# Designing a minibinder against a Nitrososphaerota RecF/RecN/SMC N-terminal domain-containing protein

Target sequence: MYLLADAKYSEVEMKAKQLSENIEKAREEVEHRKEVWREFLRKLMSEVEPAYIQILKYVDANGKISLRNLEDIEKASLDLYVGFRGVEPVLLDSHTQSGGERIVATLAFLLALQKHVKSPFRAVDEFDVHLDPLNRERMVKMLTATAKADPNVQYIIITPGYINVSDDANVIIVPKRKW

Starting binder: MDELKEEILKELKKSLEEGINLVVINYDEDDEDEYFAILKLLIERAKNDLEEEYLSAIIYKNKIIIIVR

The predicted pose of the binder on its target:
Amino acid sequence: MYLLADAKYSEVEMKAKQLSENIEKAREEVEHRKEVWREFLRKLMSEVEPAYIQILKYVDANGKISLRNLEDIEKASLDLYVGFRGVEPVLLDSHTQSGGERIVATLAFLLALQKHVKSPFRAVDEFDVHLDPLNRERMVKMLTATAKADPNVQYIIITPGYINVSDDANVIIVPKRKW
Amino acid sequence: MDELKEEILKELKKSLEEGINLVVINYDEDDEDEYFAILKLLIERAKNDLEEEYLSAIIYKNKIIIIVR
């Protein structure tokens, strides 16, 4: 009787240890997957940041990209920095740059991302109808230079407005409907 | 609409063959149906030309369209 009760308690204790070990293995796998994600993101941005900086150079701007709080996925953030005309890069935000400048920096980042995606073409729409003349010129210059640097990819601008691209682009005018 | 789609696709292909990789599609500002037809066309092209790993993303108003699969 006493030996049977002791054997049964030992069996329960062994099963509890097994369950605890299975839970810990699951937790370790989750942490491993988080670290794989962090390393992937760091590597991706290490490739994207040089492209972002190069694209900004087409329009006399400088920049950097910063990843923050990667240890906490819910608080992780990507910060874009930009500075025009020799100004040191500062965080992209509504208090430090004009709306047009923010659009230019955002386009540069998106073009940099697009270079790391397998895509036979890339498209940009309507960006020029809402920009001041200076930043519109920057956007056109940036797109033209980016397309020239990447001739195996077709770049498409969709716009209702006039764009001065001279001989650097083919223009498709969609016929006005006859009514 | 299918005739417009085929003509735009033909001109996009012709531009690549000529070695000019920047194309401007100019549409009528007052015709939202033309704008969305052009977007649908490009999304369909991305799906057909990129086999299976690329995803189209459209960003509304003053935004850049990223064709990603």
């Amino acid at each position: 009787m006493y030996l049977l009760a002791d054997a049964k308690y030992s069996e329960v204790e062994m099963k509890a240890k097994q369950l605890s070990e299975n839970i810990e293995k699951a937790r370790e796998e989750v942490e491993h997957r988080k670290e794989v994600w962090r390393e992937f993101l760091r590597k991706l941005m290490s490739e994207v940041e040089p492209a972002y900086i190069q694209i900004l150079k087409y329009v006399d701007a400088n920049g950097k990209i910063s990843l923050r709080n990667l240890e906490d996925i819910e608080k992780a953030s990507l910060d874009l920095y930009v500075g025009f005309r020799g100004v040191e890069p500062v965080l992209l935000d509504s208090h430090t740059q004009s709306g047009g400048e923010r659009i230019v920096a955002t386009l540069a980042f998106l073009l940099a991302l697009q270079k790391h995606v397998k895509s036979p073409f890339r498209a940009v729409d309507e960006f020029d109808v809402h920009l001041d003349p200076l930043n519109r010129e920057r956007m056109v210059k940036m797109l033209t230079a980016t397309a020239k640097a990447d001739p195996n990819v077709q770049y498409i601008i969709i716009t209702p407005g006039y764009i001065n691209v001279s001989d650097d682009a083919n223009v498709i005018i969609v016929p006005k409907r006859k009514w | 609409m299918d005739e417009l789609k085929e003509e735009i696709l033909k001109e996009l292909k012709k531009s690549l063959e000529e070695g000019i990789n920047l194309v401007v599609i100019n549409y009528d500002e007052d015709d939202e149906d033309e704008y969305f037809a052009i977007l649908k066309l490009l999304i369909e092209r991305a799906k057909n030309d990129l086999e299976e790993e690329y995803l189209s993303a459209i960003i509304y108003k003053n935004k850049i369209i990223i064709i990603v699969r």

All structures and binding changes described here are computational predictions, not laboratory measurements.

## The binder's strands and first helix

Step 1 changes the binder from V to S at position 23, S to L at 56 and I to L at 64. The result is expected to be a stronger binder and becomes the parent sequence. Binder L56 adds packing against target F121, while position 64 shifts from target L110 to L113 and Q114. S23 gives up packing on target Q154 and I172 but keeps its backbone hydrogen bonds. The added hydrophobic contact may help, though no substitution is tested alone.

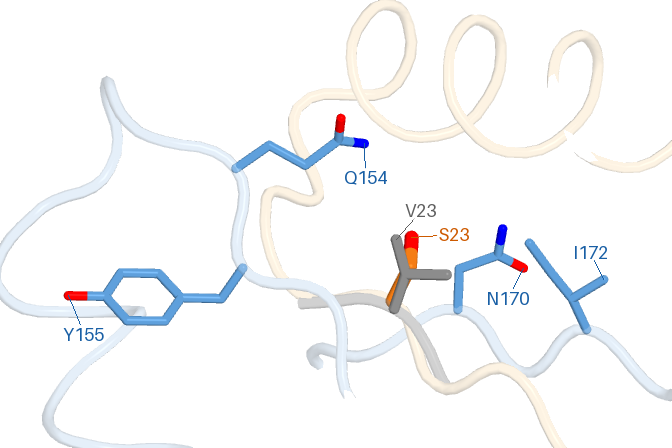
V to S at position 23 beside target Q154, Y155, N170 and I172, with the old side chain gray, the new one orange and target residues blue. Dashes in these pictures mark polar contacts in a single prediction; the text follows the consensus of the predictions, so the two can differ.

Step 2, E to R at position 11 and L to F at 55, is predicted to be neutral, so the parent sequence stays. R11 adds hydrogen bonds to target N170 and V171, and F55 trades packing on target V117 for a backbone bond with K118. Extra hydrogen bonds need not pay, perhaps because water already satisfies those groups.

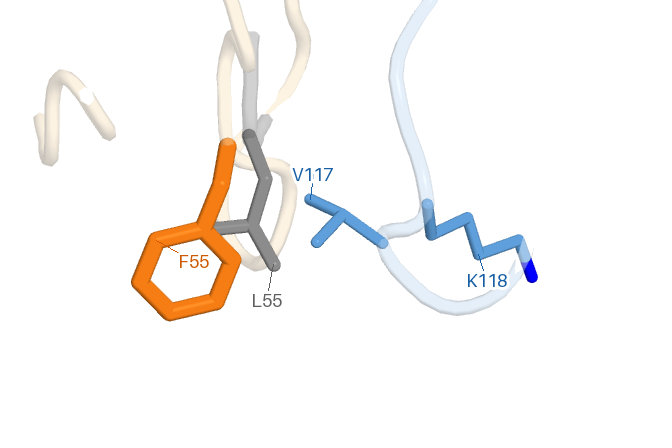
L to F at position 55, with target V117 and K118.

Step 3 combines L to M at position 12, L to V at 42 and L to D at 56. It is predicted to be strongly deleterious and is discarded. No reliable binding arrangement emerges. The three leucines normally cover target F121, I156, I158 and I172, so reshaping two and replacing the third with a charge plausibly disrupts this hydrophobic surface.

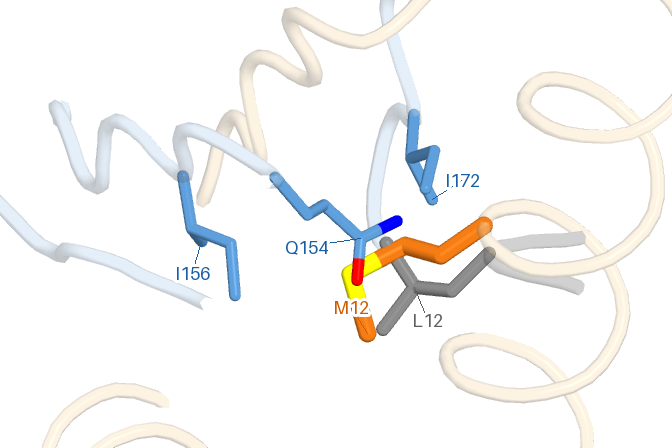
L to M at position 12, with target Q154, I156 and I172.

## The second strand and the helices

Step 4, I to L at position 58 alone, is predicted to be beneficial and is kept. Both side chains touch target A123, and contacts elsewhere are both gained and lost, so they do not explain the improvement. Leucine's branching, farther from the backbone, may simply fit better.

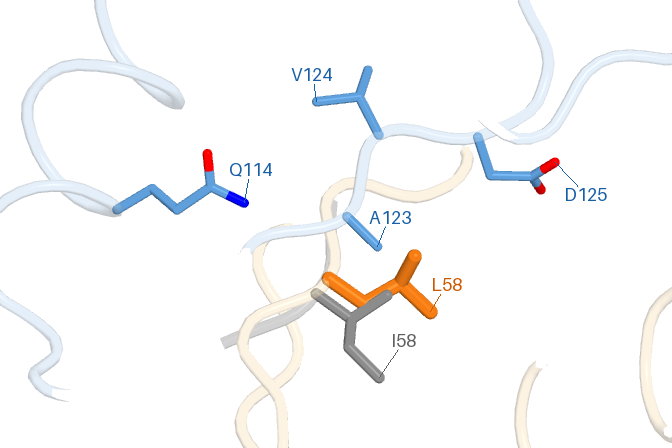
I to L at position 58, with target Q114, A123, V124 and D125.

Step 5 makes E to Y at position 11 and L to S at 12. We expect a weaker binder, and the parent sequence stands. Y11 packs against target N170 and I172, but S12 loses leucine's contacts with target Q154, I156 and I172. Serine is probably too small and polar to anchor the first helix.

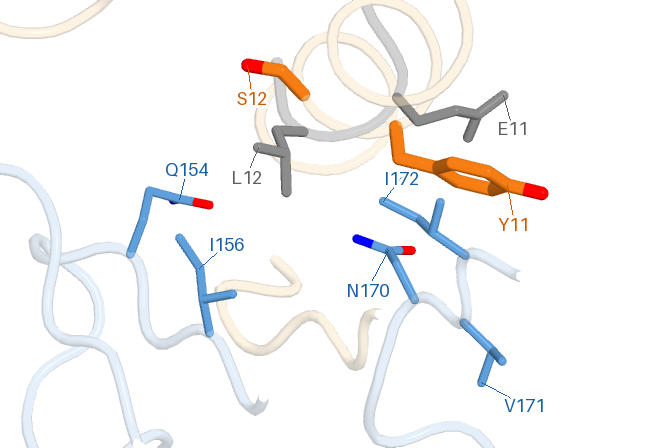
E to Y at position 11 and L to S at 12, with target Q154, I156 and N170 to I172.

Step 6 pairs Y to H at position 35 with N to G at 62. The pair is predicted to be beneficial and enters the parent sequence. H35 leaves target I158 and hydrogen-bonds to E126 as well as D125, while G62 loses contact with target T106 and only grazes L110. Histidine may suit the two acidic residues, but glycine's freedom in the loop could also contribute.

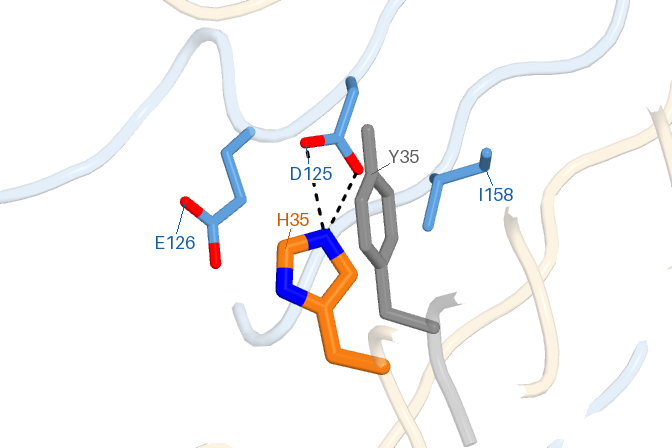
Y to H at position 35, with target D125, E126 and I158.

## The paired strands and neighboring loops

Step 7, L to N at position 22 with L to K at 58, is expected to give a much weaker binder and is dropped. The complex cannot be modelled with confidence. In the parent sequence, L22 sits among target T144, A147, Y155, I157 and A169, and L58 lies against A123. Burying an amide or a charge in these largely nonpolar sites is likely costly.

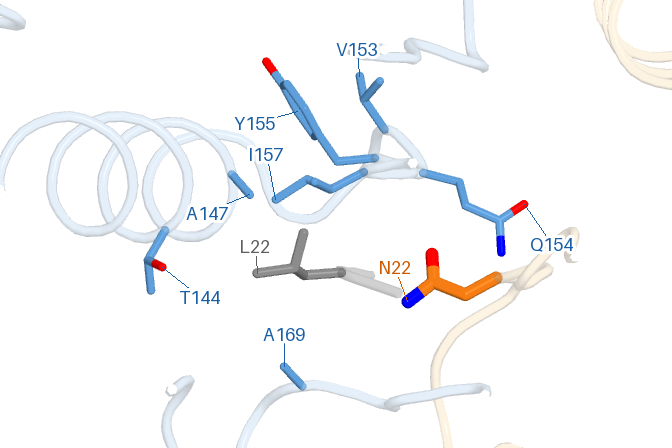
L to N at position 22, overlaid on the parent's pose, with target T144, A147, V153 to Y155, I157 and A169.

Step 8 introduces L to W at position 22, D to Y at 31 and Y to L at 54. The predicted effect is strongly deleterious, and none is retained. W22 stays in the pocket, exchanging target T144 for V165, and may be too bulky. However, Y31 also forfeits a salt bridge to target R177, and L54 loses target K118 and S119, so the cause remains open.

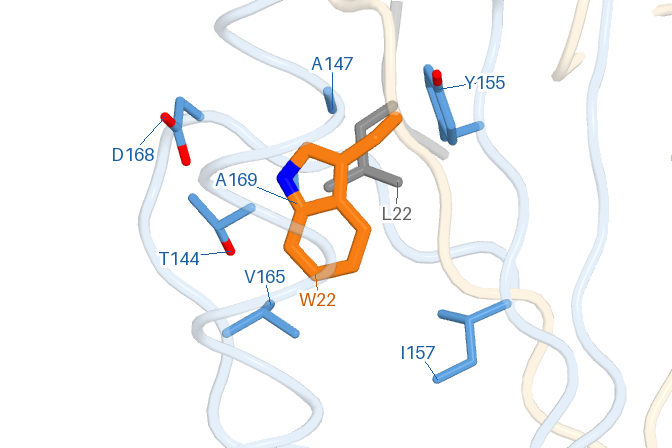
L to W at position 22, with target T144, A147, Y155, I157, V165, D168 and A169.

Step 9 tries S to D at position 23, D to N at 31 and L to H at 64. Expected to be a far weaker binder, this variant is set aside. It has no dependable modelled placement. Possible reasons are a charge inside the paired strands, loss of the salt bridge to target R177, and a polar ring against target L113.

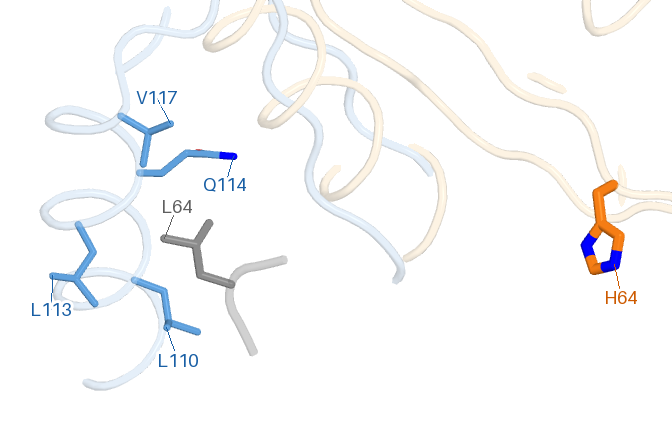
L to H at position 64, overlaid on the parent's pose, with target L110, L113, Q114 and V117.

Step 10 brings together L to E at position 4, A to I at 57 and L to Y at 58. It is predicted to be highly deleterious, leaving the parent sequence unchanged. The new contacts are too uncertain to read. Binder A57 normally pairs with the backbone of target F121 and A123, so larger residues at 57 and 58 may crowd that junction. E4 also replaces a hydrophobic partner of target V174.

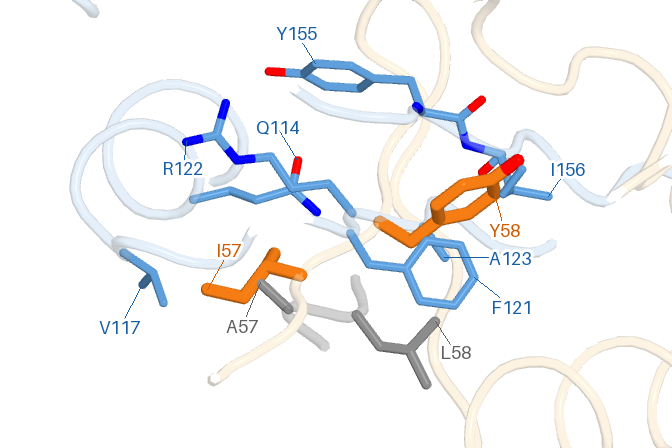
A to I at position 57 and L to Y at 58, overlaid on the parent's pose, with target Q114, V117, F121 to A123, Y155 and I156.

Step 11 makes N to I at position 26, D to S at 49 and L to G at 55. This design is expected to be a stronger binder and becomes the parent sequence. I26 exchanges asparagine's side-chain hydrogen bonds for packing on target T159, G161, Y162 and V171, while still touching I173. S49 reaches target P120, and G55 keeps the backbone bond to S119. Wider hydrophobic coverage is a plausible explanation, but the three substitutions share the credit.

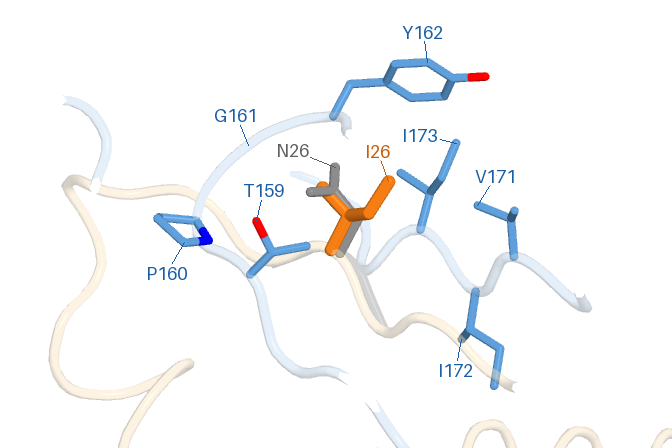
N to I at position 26, with target T159 to Y162 and V171 to I173.

## The second helix and the strand beside it

Step 12, L to Y at position 42 and I to H at 59, is predicted to be strongly deleterious and is not kept. Y42 loses target I156 and I158, touching F121 and A123 instead. I59 normally packs against target L107, L110, L111, Q114 and V124 and pairs with the target backbone, whereas H59 merely brushes D125. Two hydrophobic anchors appear to be disturbed at once.

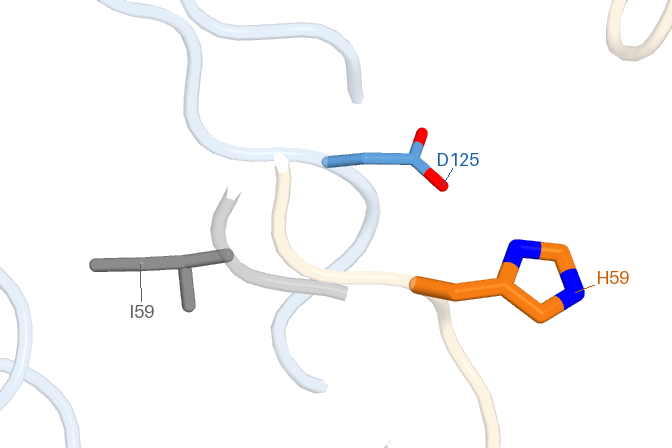
I to H at position 59 near target D125, with the earlier binder overlaid on the new pose.

Step 13 combines L to I at position 12, A to L at 46 and S to R at 49. A much weaker binder is expected, so the parent sequence remains. I12 touches target Q154 but loses I156 and I172. The larger L46 finds no partner beyond target F121, and R49 leaves P120. Hydrophobicity alone may not suffice at position 12, although the other substitutions confound the comparison.

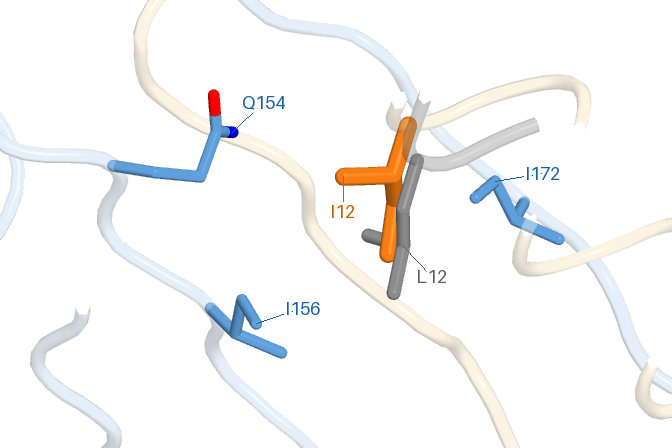
L to I at position 12, with target Q154, I156 and I172.

Step 14, Y to D at position 60, is predicted to be deleterious and is rejected. Tyrosine packs against target D125. Aspartate still touches it, but places a negative charge beside both D125 and E126, making repulsion the likely cause.

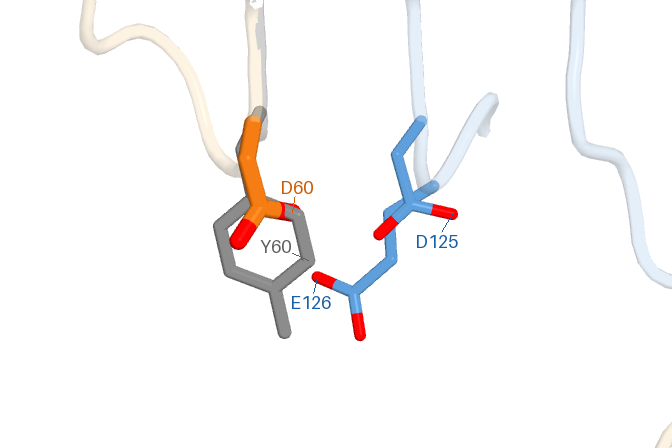
Y to D at position 60, with target D125 and E126.

Step 15 tests L to I at position 42 alone. The variant is expected to be a weaker binder and is not adopted. Leucine spans target F121, I156 and I158, while isoleucine reaches only I156. With valine and tyrosine also appearing in poorer designs, this site seems to need leucine's particular shape.

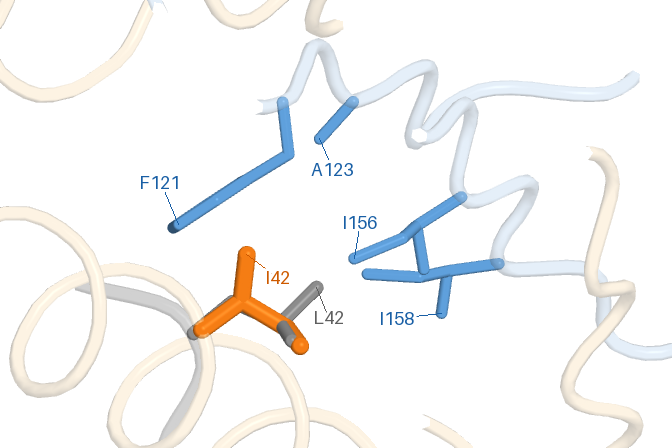
L to I at position 42, with target F121, A123, I156 and I158.

## What the target wants

The best design is that of step 11, which also carries the substitutions of steps 1, 4 and 6. It is expected to be a much stronger binder than the starting sequence, and its interface is modelled with confidence.

Final binder: MDELKEEILKELKKSLEEGINLSVIIYDEDDEDEHFAILKLLIERAKNSLEEEYGLALIYKGKLIIIVR

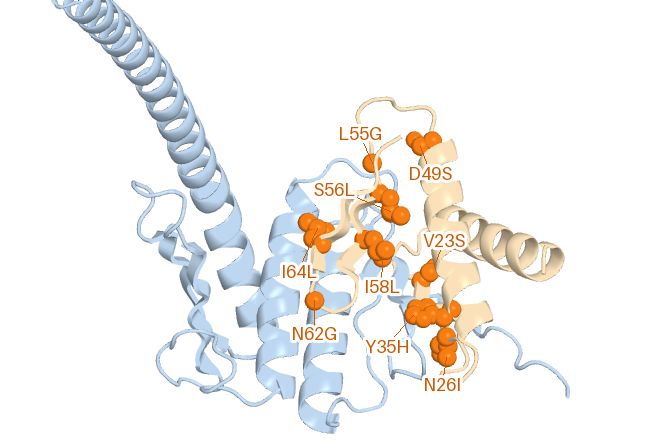
The final complex, with the target pale blue, the binder pale orange and side chains that differ from the start as orange spheres.

The predictions favor a binder that completes the target's sheet. Binder residues 21 to 27 pair with target Y155 to T159 on one side and N170 to V174 on the other, while binder 57 to 61 pairs along target A123 to D125.

Around these strands, the favored side chains are aliphatic and closely fitted: binder L12 against target I156 and I172, L22 in the pocket by Y155, L42 across F121, I156 and I158, L58 on A123, and I59 against the target helix bearing L107 to L111. Binder I26, L56 and L64 extend this packing, with a small alanine at 57. Near acidic target D125, the best design uses H35 and Y60.

The predictions argue against negative charge at binder position 60, polar or oversized residues at the hydrophobic anchors, and treating leucine and isoleucine as interchangeable. The evidence is clearest at binder positions 42, 58 and 60, where substitutions are tested singly.